The nanobody in this tutorial covers a mostly loop-built patch on a bacterial PaaI family thioesterase. A short helix presents a proline between an aspartate and an arginine, the following loop carries a glutamate and a histidine, and a second loop adds a valine alongside.

The target sequence is: MDVRTHRAIDHQRCGTPESVGEGTASVSLVPDPRMAADEHGLVHGGFVFGLADHAAMLAINEPTVVLGSAQVRLTAPVRVGQRLLATATLAERTGKRHEVDVEVRAGDTVVLTGRMTCFVPPRHVLASKTPNAPKEDTP

The starting nanobody is: QVQLVESGGGLVQAGGSLRLSCAASGSTSGALARGWYRQAPGKQRELVAAIFKGGDIVYADSVKGRFTLSRDNAKNTVYLQMNSLKPEDTAVYYCNVLIGRYYWGQGTQVTVSS

The predicted pose of the binder on its target:
């Protein structure tokens, strides 16, 4: 399994890669109590989203990939201790824009579905321009 | 602020049972959750079981049906009853309290031989 992006991500909070193929990926997570939103162990939906996003980034698996936007539905609650599996499949590619379908399951129960709109720019989005003040580079 | 002491670990044959104890000294009145984690060599520490302030008890899928978490509030102690033990349950088991952040015990070794 050749993971080429998001290599510094926290697997305990954002899931562990299980498979990476051409246009596909899966990522698993067992939520722990720090992800609970309340005194009952309900998992905060942001962690379910973060798991799905991680899988989408790996389905593209380019070093510079970033998320642009997402449409998701959280379709069932998740409790701490339930093993989650996110699966992602590349649906469309148009230039640098990639559309990825995502699903997260707890066993047989779907807990999130959605589509991520991702981009693969030519350079890392945090790469700063050389801080050469413009030298009056006028023609 | 809170100290946790595990006991009850050891060597056991596959199919056997162990009961772990975690006694807390200091206040646990603000705890959101108390429970057990484990770490096998070369692996990340993982949740085993936790009891939440609201009374809910959660288990990792890999131990559900075999392990039972309980507590004795008078002794400020939580217990993990581990039945039907498998070699893959071999790990250092850590008890844990969540009060804004995690507080950890020293760990107790559980070794399950085939």
């Amino acid at each position: 399994m050749d993971v080429r992006t998001h290599r510094a991500i926290d697997h305990q909070r954002c899931g562990t890669p299980e498979s990476v193929g051409e246009g596909t990926a899966s990522v698993s997570l067992v939520p722990d109590p720090r992800m609970a939103a309340d005194e009952h162990g309900l998992v905060h939906g942001g962690f379910v989203f973060g798991l799905a996003d991680h899988a989408a980034m790996l389905a593209i698996n380019e070093p510079t990939v970033v998320l642009g936007s997402a449409q998701v539905r959280l379709t069932a609650p998740v409790r701490v201790g339930q093993r989650l599996l996110a699966t992602a499949t590349l649906a469309e590619r148009t230039g640098k824009r990639h559309e990825v379908d995502v699903e997260v399951r707890a066993g047989d129960t779907v807990v999130l579905t959605g589509r991520m709109t991702c981009f693969v720019p030519p350079r890392h989005v945090l790469a700063s321009k050389t801080p050469n003040a413009p030298k009056e580079d006028t023609p | 602020q809170v100290q946790l002491v595990e006991s009850g670990g050891g060597l056991v044959q596959a199919g056997g049972s162990l009961r772990l104890s975690c006694a807390a000294s200091g206040s646990t009145s603000g705890a959101l959750a108390r429970g057990w984690y484990r770490q096998a060599p070369g692996k990340q520490r993982e949740l085993v079981a936790a009891i939440f302030k609201g009374g809910d008890i959660v288990y990792a899928d890999s131990v559900k049906g075999r392990f039972t978490l309980s507590r004795d509030n008078a002794k400020n102690t939580v217990y993990l009853q581990m039945n039907s033990l498998k070699p893959e349950d071999t790990a250092v088991y850590y008890c844990n309290v969540l009060i804004g952040r995690y507080y950890w015990g020293q760990g107790t070794q559980v070794t399950v031989s085939s």

All structures and outcomes here come from computation, and none has been checked in the laboratory. Residues are numbered sequentially along each chain, without an antibody numbering scheme.

At the start, the binder's CDR2 lies along the target's Glu39 and His40, while CDR3 meets Asp32, Pro33 and Arg34. CDR1 and the framework add further contacts. Each variant is built on, and compared with, the best design so far, called the working design.

What does K53T do in CDR2? It is predicted to be deleterious. The binder's Lys53 lies against the target's Glu39 and forms a salt bridge with it, whereas the variant has no reliable binding pose. Threonine is short and uncharged, so the loss of that pairing is a likely cause.

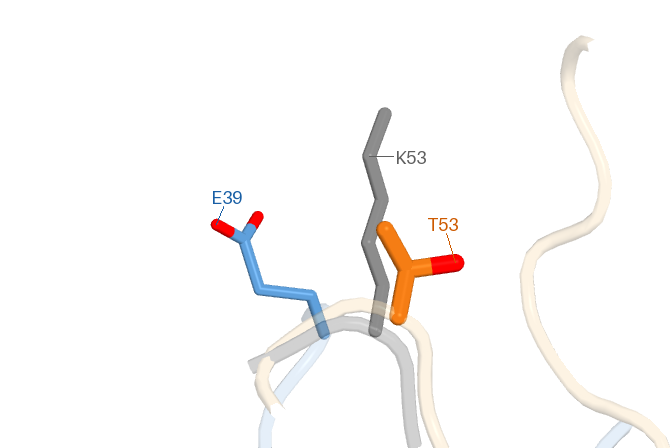
K53T is shown near the target's Glu39, with the old side chain gray, the new one orange and target residues blue. Dashes in these pictures mark polar contacts in a single prediction; the text follows the consensus of the predictions, so the two can differ.

How does L98I fare in CDR3? The prediction is again deleterious. The binder's Leu98 rests on the target's Pro33 and Arg34, but with isoleucine the model cannot place the nanobody with confidence. The two side chains are the same size and branch at different points, which suggests that shape matters here.

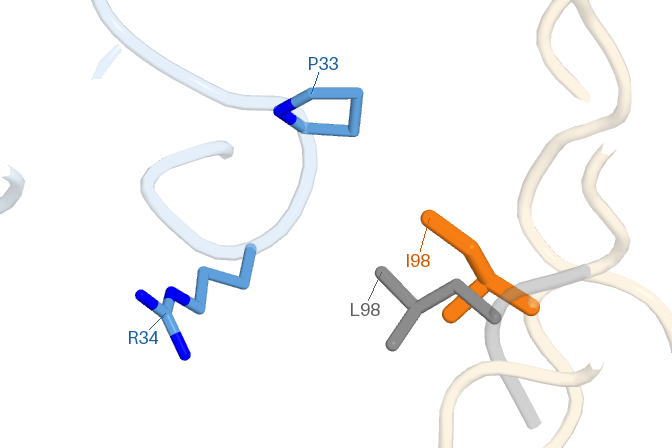
L98I is shown with the target's Pro33 and Arg34.

What about Y102F, also in CDR3? This change is predicted to be beneficial and enters the working design. The binder's Tyr102 hydrogen-bonds to the target's Asp32 and leans on Arg34; phenylalanine gives up the bond and packs against both. The binder's Arg45 also loses its backbone hydrogen bond to the target's Gln12. The ring seems more useful than the hydroxyl, whose bond may not repay the cost of shedding water.

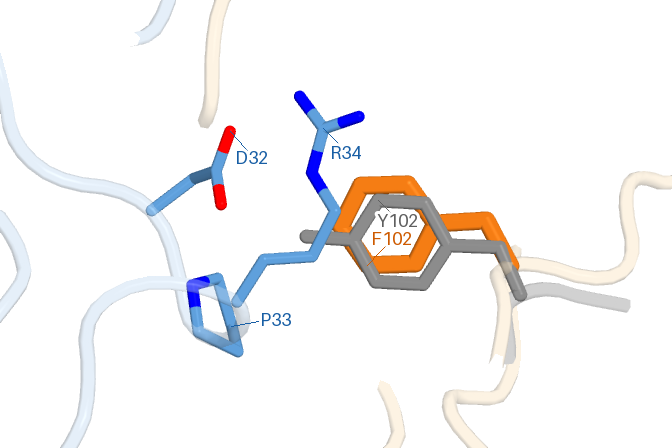
Y102F is shown with the target's Asp32, Pro33 and Arg34.

What follows from F102T at the same position? It is predicted to be deleterious. Where the binder's Phe102 covers the target's Asp32 and Arg34, threonine only grazes Arg34. A small side chain probably cannot replace the ring's broad face.

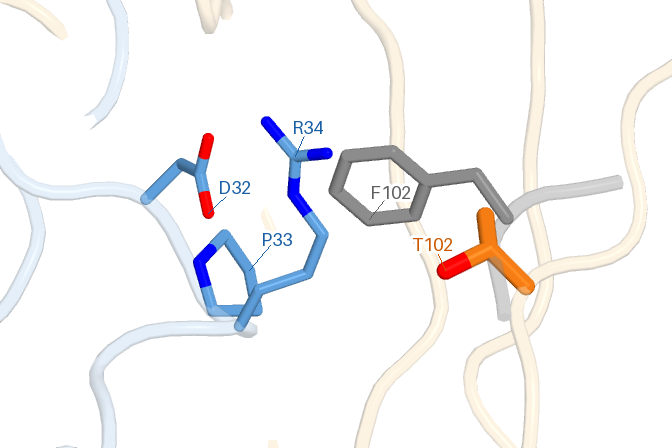
F102T is shown with the target's Asp32, Pro33 and Arg34.

How do K53Y and F102V behave together? The pair is predicted to be strongly deleterious, and no dependable pose emerges. Tyrosine cannot make the salt bridge to the target's Glu39, and valine offers less surface to Asp32 and Arg34. Either loss could contribute, and this variant does not separate them.

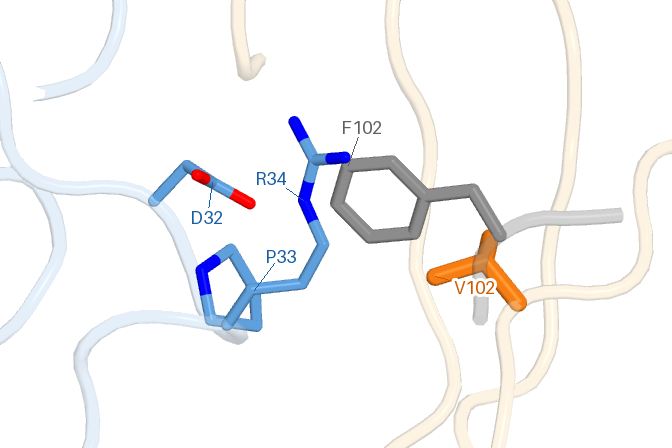
F102V is shown with the target's Asp32, Pro33 and Arg34.

What happens when F52N is paired with F102D? A strongly deleterious effect is predicted. The binder's Phe52, in CDR2, nestles among the target's Pro33, Ala36, Glu39, His40, Gly41 and Val80, and the variant leaves the pose uncertain. Both changes replace a ring with a small polar group, and the new aspartate may also be repelled by the target's Asp32. The blame cannot be assigned to either alone.

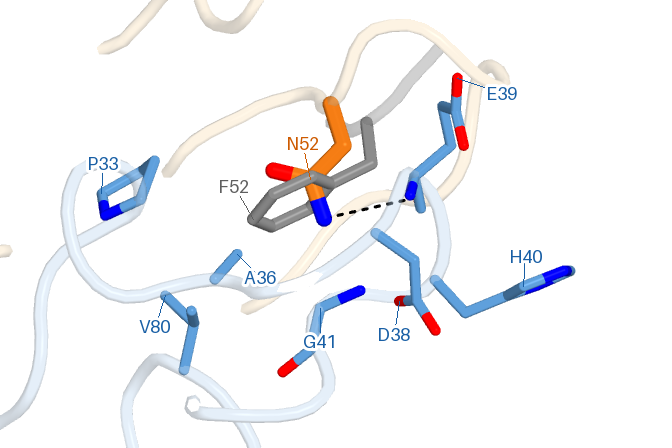
F52N is shown with the target's Pro33, Ala36, Asp38, Glu39, His40, Gly41 and Val80.

Where do A50F and D56E, both in CDR2, lead? Together they are predicted to be deleterious. The binder's Ala50 only brushes the target's Pro33, while phenylalanine packs against it, and Glu56 keeps the hydrogen bond and packing that Asp56 has with His40. Elsewhere in the binder, Phe102 reaches Pro33, and Leu47 takes over from Tyr37 against the target's Asp32. These contacts do not explain the decline.

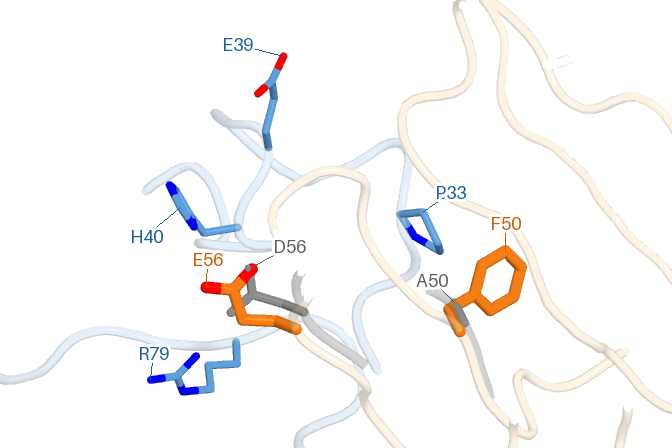
D56E and A50F are shown with the target's Pro33, Glu39, His40 and Arg79.

What is the effect of F52Y? It is predicted to be strongly deleterious. Adding just a hydroxyl leaves the nanobody without a convincing pose. The hollow between the target's Pro33, His40 and Val80 may fit phenylalanine too closely to admit an extra polar group.

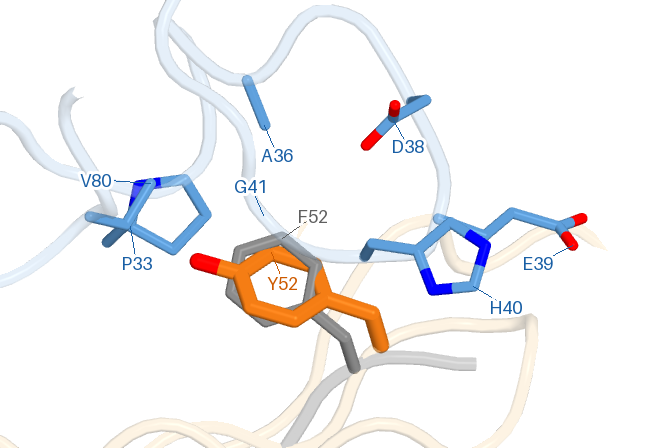
F52Y is shown with the target's Pro33, Ala36, Asp38, Glu39, His40, Gly41 and Val80.

And F52T combined with K53R? This variant is also predicted to be strongly deleterious, with no trustworthy placement on the target. Arginine keeps the charge that could pair with the target's Glu39, while threonine removes the ring from the hollow. That makes F52T the likelier culprit, though arginine is not tested alone.

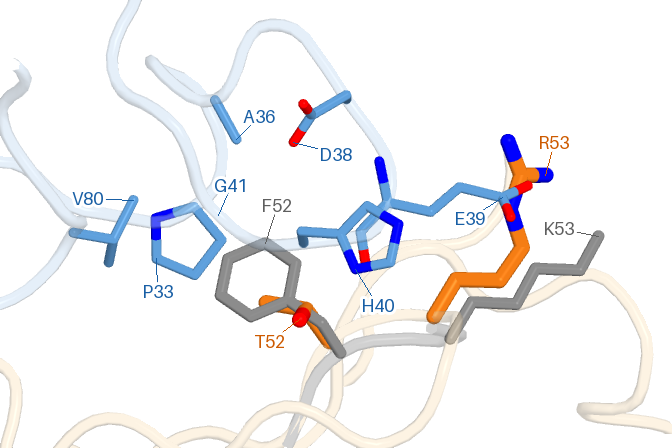
F52T and K53R are shown with the variant laid onto the earlier design's pose, beside the target's Pro33, Ala36, Asp38, Glu39, His40, Gly41 and Val80.

How does the design respond to Y59L with L98E? The prediction is strongly deleterious, and the pose becomes unreliable. The binder's Tyr59, in CDR2, only skims the target's Gly81, whereas Leu98 sits on Pro33 and Arg34. Glutamate might in principle pair with that arginine, but a charge against the nonpolar proline is plausibly costly. A share for Y59L cannot be excluded.

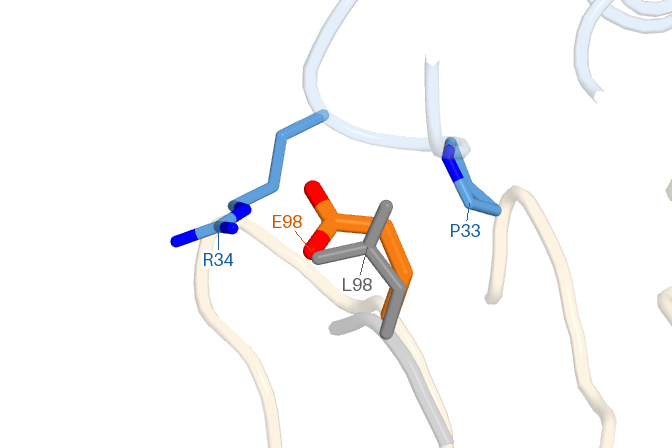
L98E is shown with the target's Pro33 and Arg34.

What comes of D56N? The change is predicted to be deleterious. The binder's Asp56 hydrogen-bonds to the target's His40 and lies against it; asparagine still packs there but bonds to the histidine's backbone. The binder's Phe102 gains contact with Pro33, and its Val58 loses a contact with the target's Arg79. The aspartate's charge or bonding geometry may suit this histidine better.

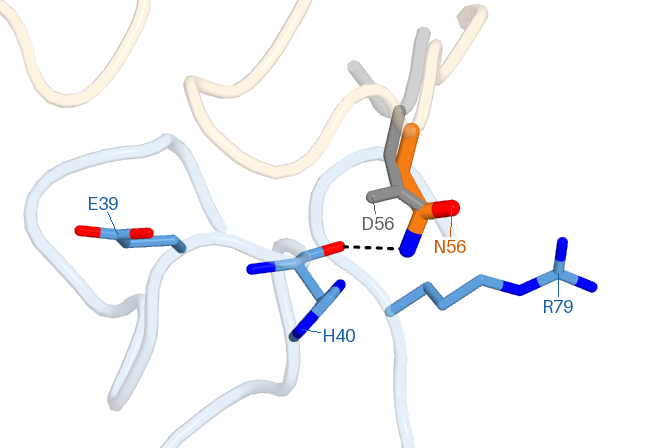
D56N is shown with the target's Glu39, His40 and Arg79.

What do L32V, in CDR1, and Y59L do as a pair? They are predicted to be deleterious. The binder's Leu32 rests against the target's Glu39, but the shorter valine merely grazes Asp38. Leu59 skims Gly81 as tyrosine does, and Phe102 gains contact with Pro33. Lost packing on Glu39 is a reasonable explanation, although the changes are not separated.

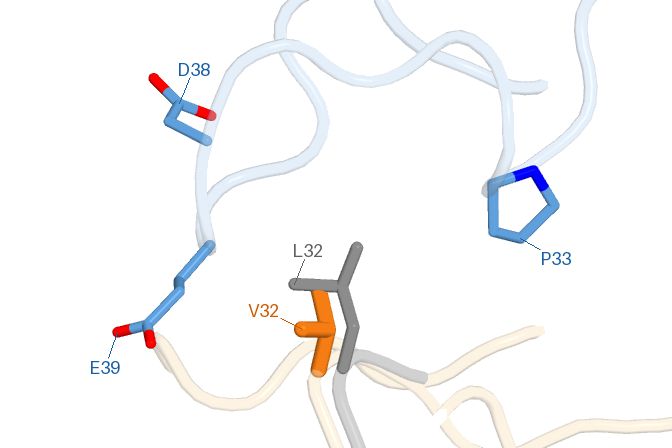
L32V is shown with the target's Pro33, Asp38 and Glu39.

How does F52I turn out? It is predicted to be strongly deleterious, and the model finds no secure pose. Isoleucine is nonpolar, but it is smaller than phenylalanine and not flat. Hydrophobicity alone appears insufficient for the hollow beside the target's Pro33 and His40.

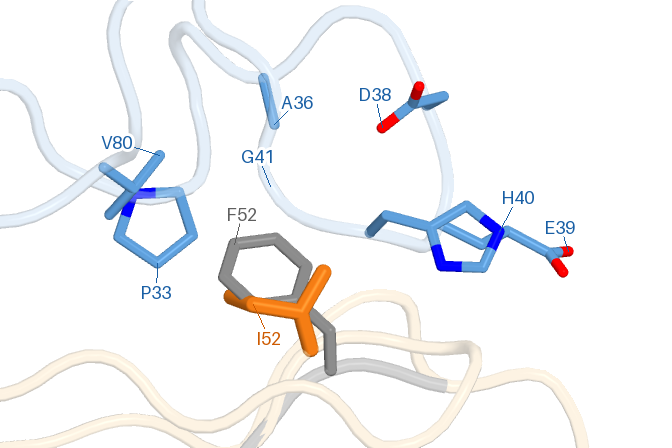
F52I is shown with the variant laid onto the earlier design's pose, beside the target's Pro33, Ala36, Asp38, Glu39, His40, Gly41 and Val80.

What results from V58G together with Y59L? The combination is predicted to be beneficial, and both changes join the working design. The binder's Val58 presses on the target's Arg79 and Val80, whereas glycine only brushes Val80; Leu59 lightly meets Val80 and Gly81.

The gains appear in the binder's framework. Tyr37 now hydrogen-bonds to the target's Asp32, Leu47 packs against that aspartate, and Asp61 makes a backbone-to-backbone hydrogen bond with Gly81. Less bulk may let the framework settle closer. V58G is what distinguishes this from the earlier Y59L variants, but neither change is tested alone.

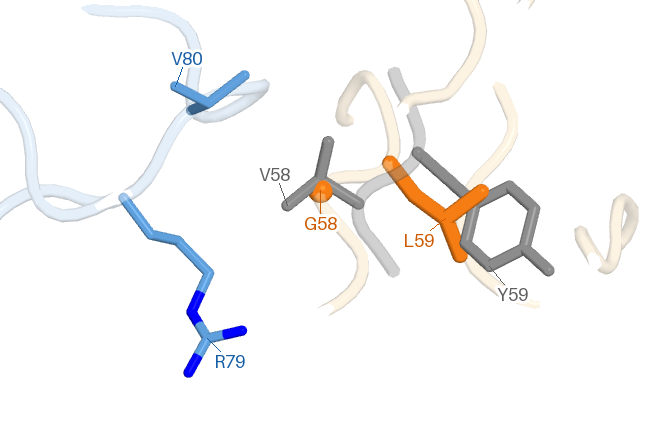
V58G and Y59L are shown with the target's Arg79 and Val80.

What does T28I do in CDR1? It is predicted to be neutral and is not carried forward. Neither threonine nor isoleucine at binder position 28 keeps a lasting contact with the target, which probably explains the indifference.

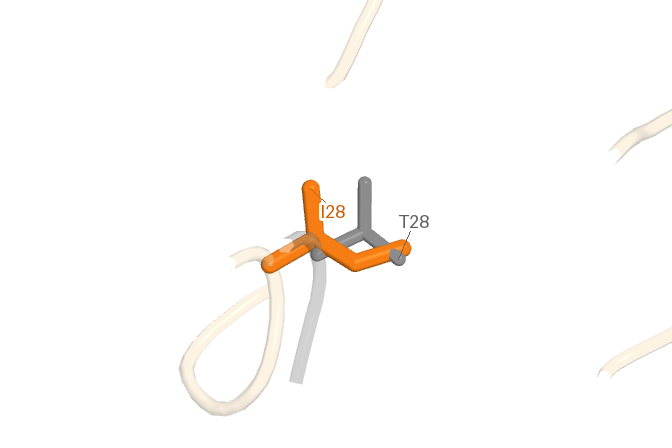
T28I is shown with no target residue close enough to be drawn.

How does the working design take F52V? A strongly deleterious outcome is predicted, again without a credible pose. Valine probably leaves much of the space between the target's Pro33, His40 and Val80 empty. With smaller residues and the larger tyrosine all faring badly, the site seems to select a particular shape.

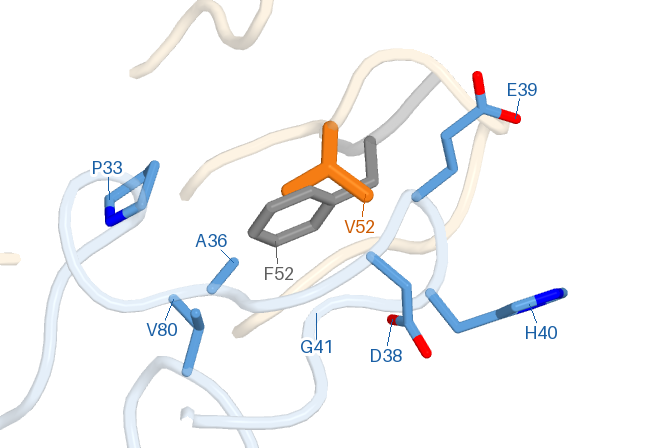
F52V is shown with the target's Pro33, Ala36, Asp38, Glu39, His40, Gly41 and Val80.

What happens with L98F? It is predicted to be strongly deleterious. The nanobody adopts a different pose, in which the binder's Phe98 lies on the target's Pro33 and Ala36 instead of Pro33 and Arg34. The ring may be too bulky for leucine's place, consistent with the shape sensitivity suggested by isoleucine.

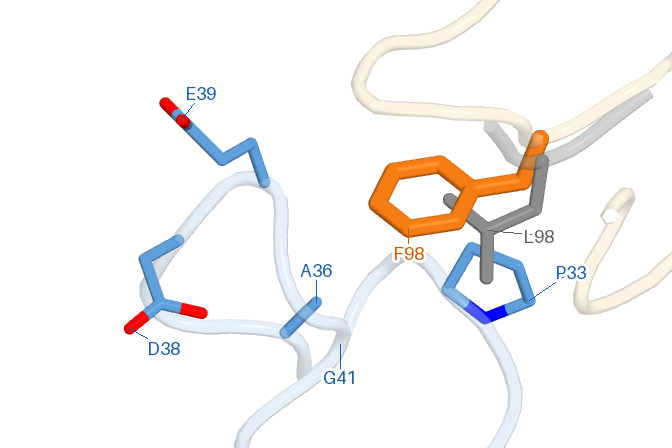
L98F is shown with the old binder laid onto the new pose, beside the target's Pro33, Ala36, Asp38, Glu39 and Gly41.

What is the consequence of G54R in CDR2? It is predicted to be beneficial and is kept. The binder's Gly54 makes a backbone-to-backbone hydrogen bond with the target's Glu39. Arginine preserves that bond and adds packing against Glu39 and His40, which probably accounts for the gain. Its positive charge may also suit this acidic loop, though no new salt bridge appears.

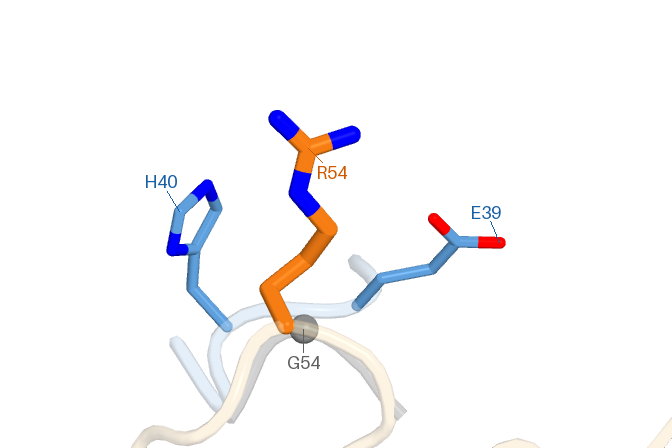
G54R is shown with the target's Glu39 and His40.

The best design overall carries G54R, V58G, Y59L and Y102F. It is predicted to be a large improvement on the start, and its interface is modelled with confidence.

Its sequence is: QVQLVESGGGLVQAGGSLRLSCAASGSTSGALARGWYRQAPGKQRELVAAIFKRGDIGLADSVKGRFTLSRDNAKNTVYLQMNSLKPEDTAVYYCNVLIGRFYWGQGTQVTVSS

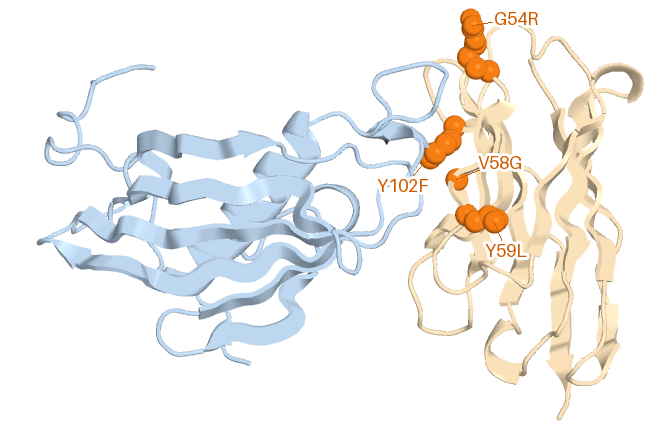
The whole final complex is shown with the target pale blue, the binder pale orange and the side chains that differ from the start as orange spheres.

For this target, the predictions favor phenylalanine at binder position 52, filling the hollow bounded by the target's Pro33, Ala36, Glu39, His40, Gly41 and Val80. Along the target's Glu39 and His40, they favor the binder's Lys53 for a salt bridge, Arg54 for packing and a backbone bond, Asp56 for a hydrogen bond, and probably Leu32 for packing. Against the target's Pro33 and Arg34, they favor leucine at binder position 98 and phenylalanine at 102. Near the target's Val80, the binder's Gly58 and Leu59 are favored as a pair, with framework residues Tyr37 and Leu47 meeting Asp32.

The predictions argue against replacing Phe52, even with tyrosine, and against reshaping Leu98, shrinking the ring at 102, or removing the charges of Lys53 and Asp56. On this surface, side-chain shape appears to matter as much as chemical class, and an added contact does not guarantee a better predicted outcome.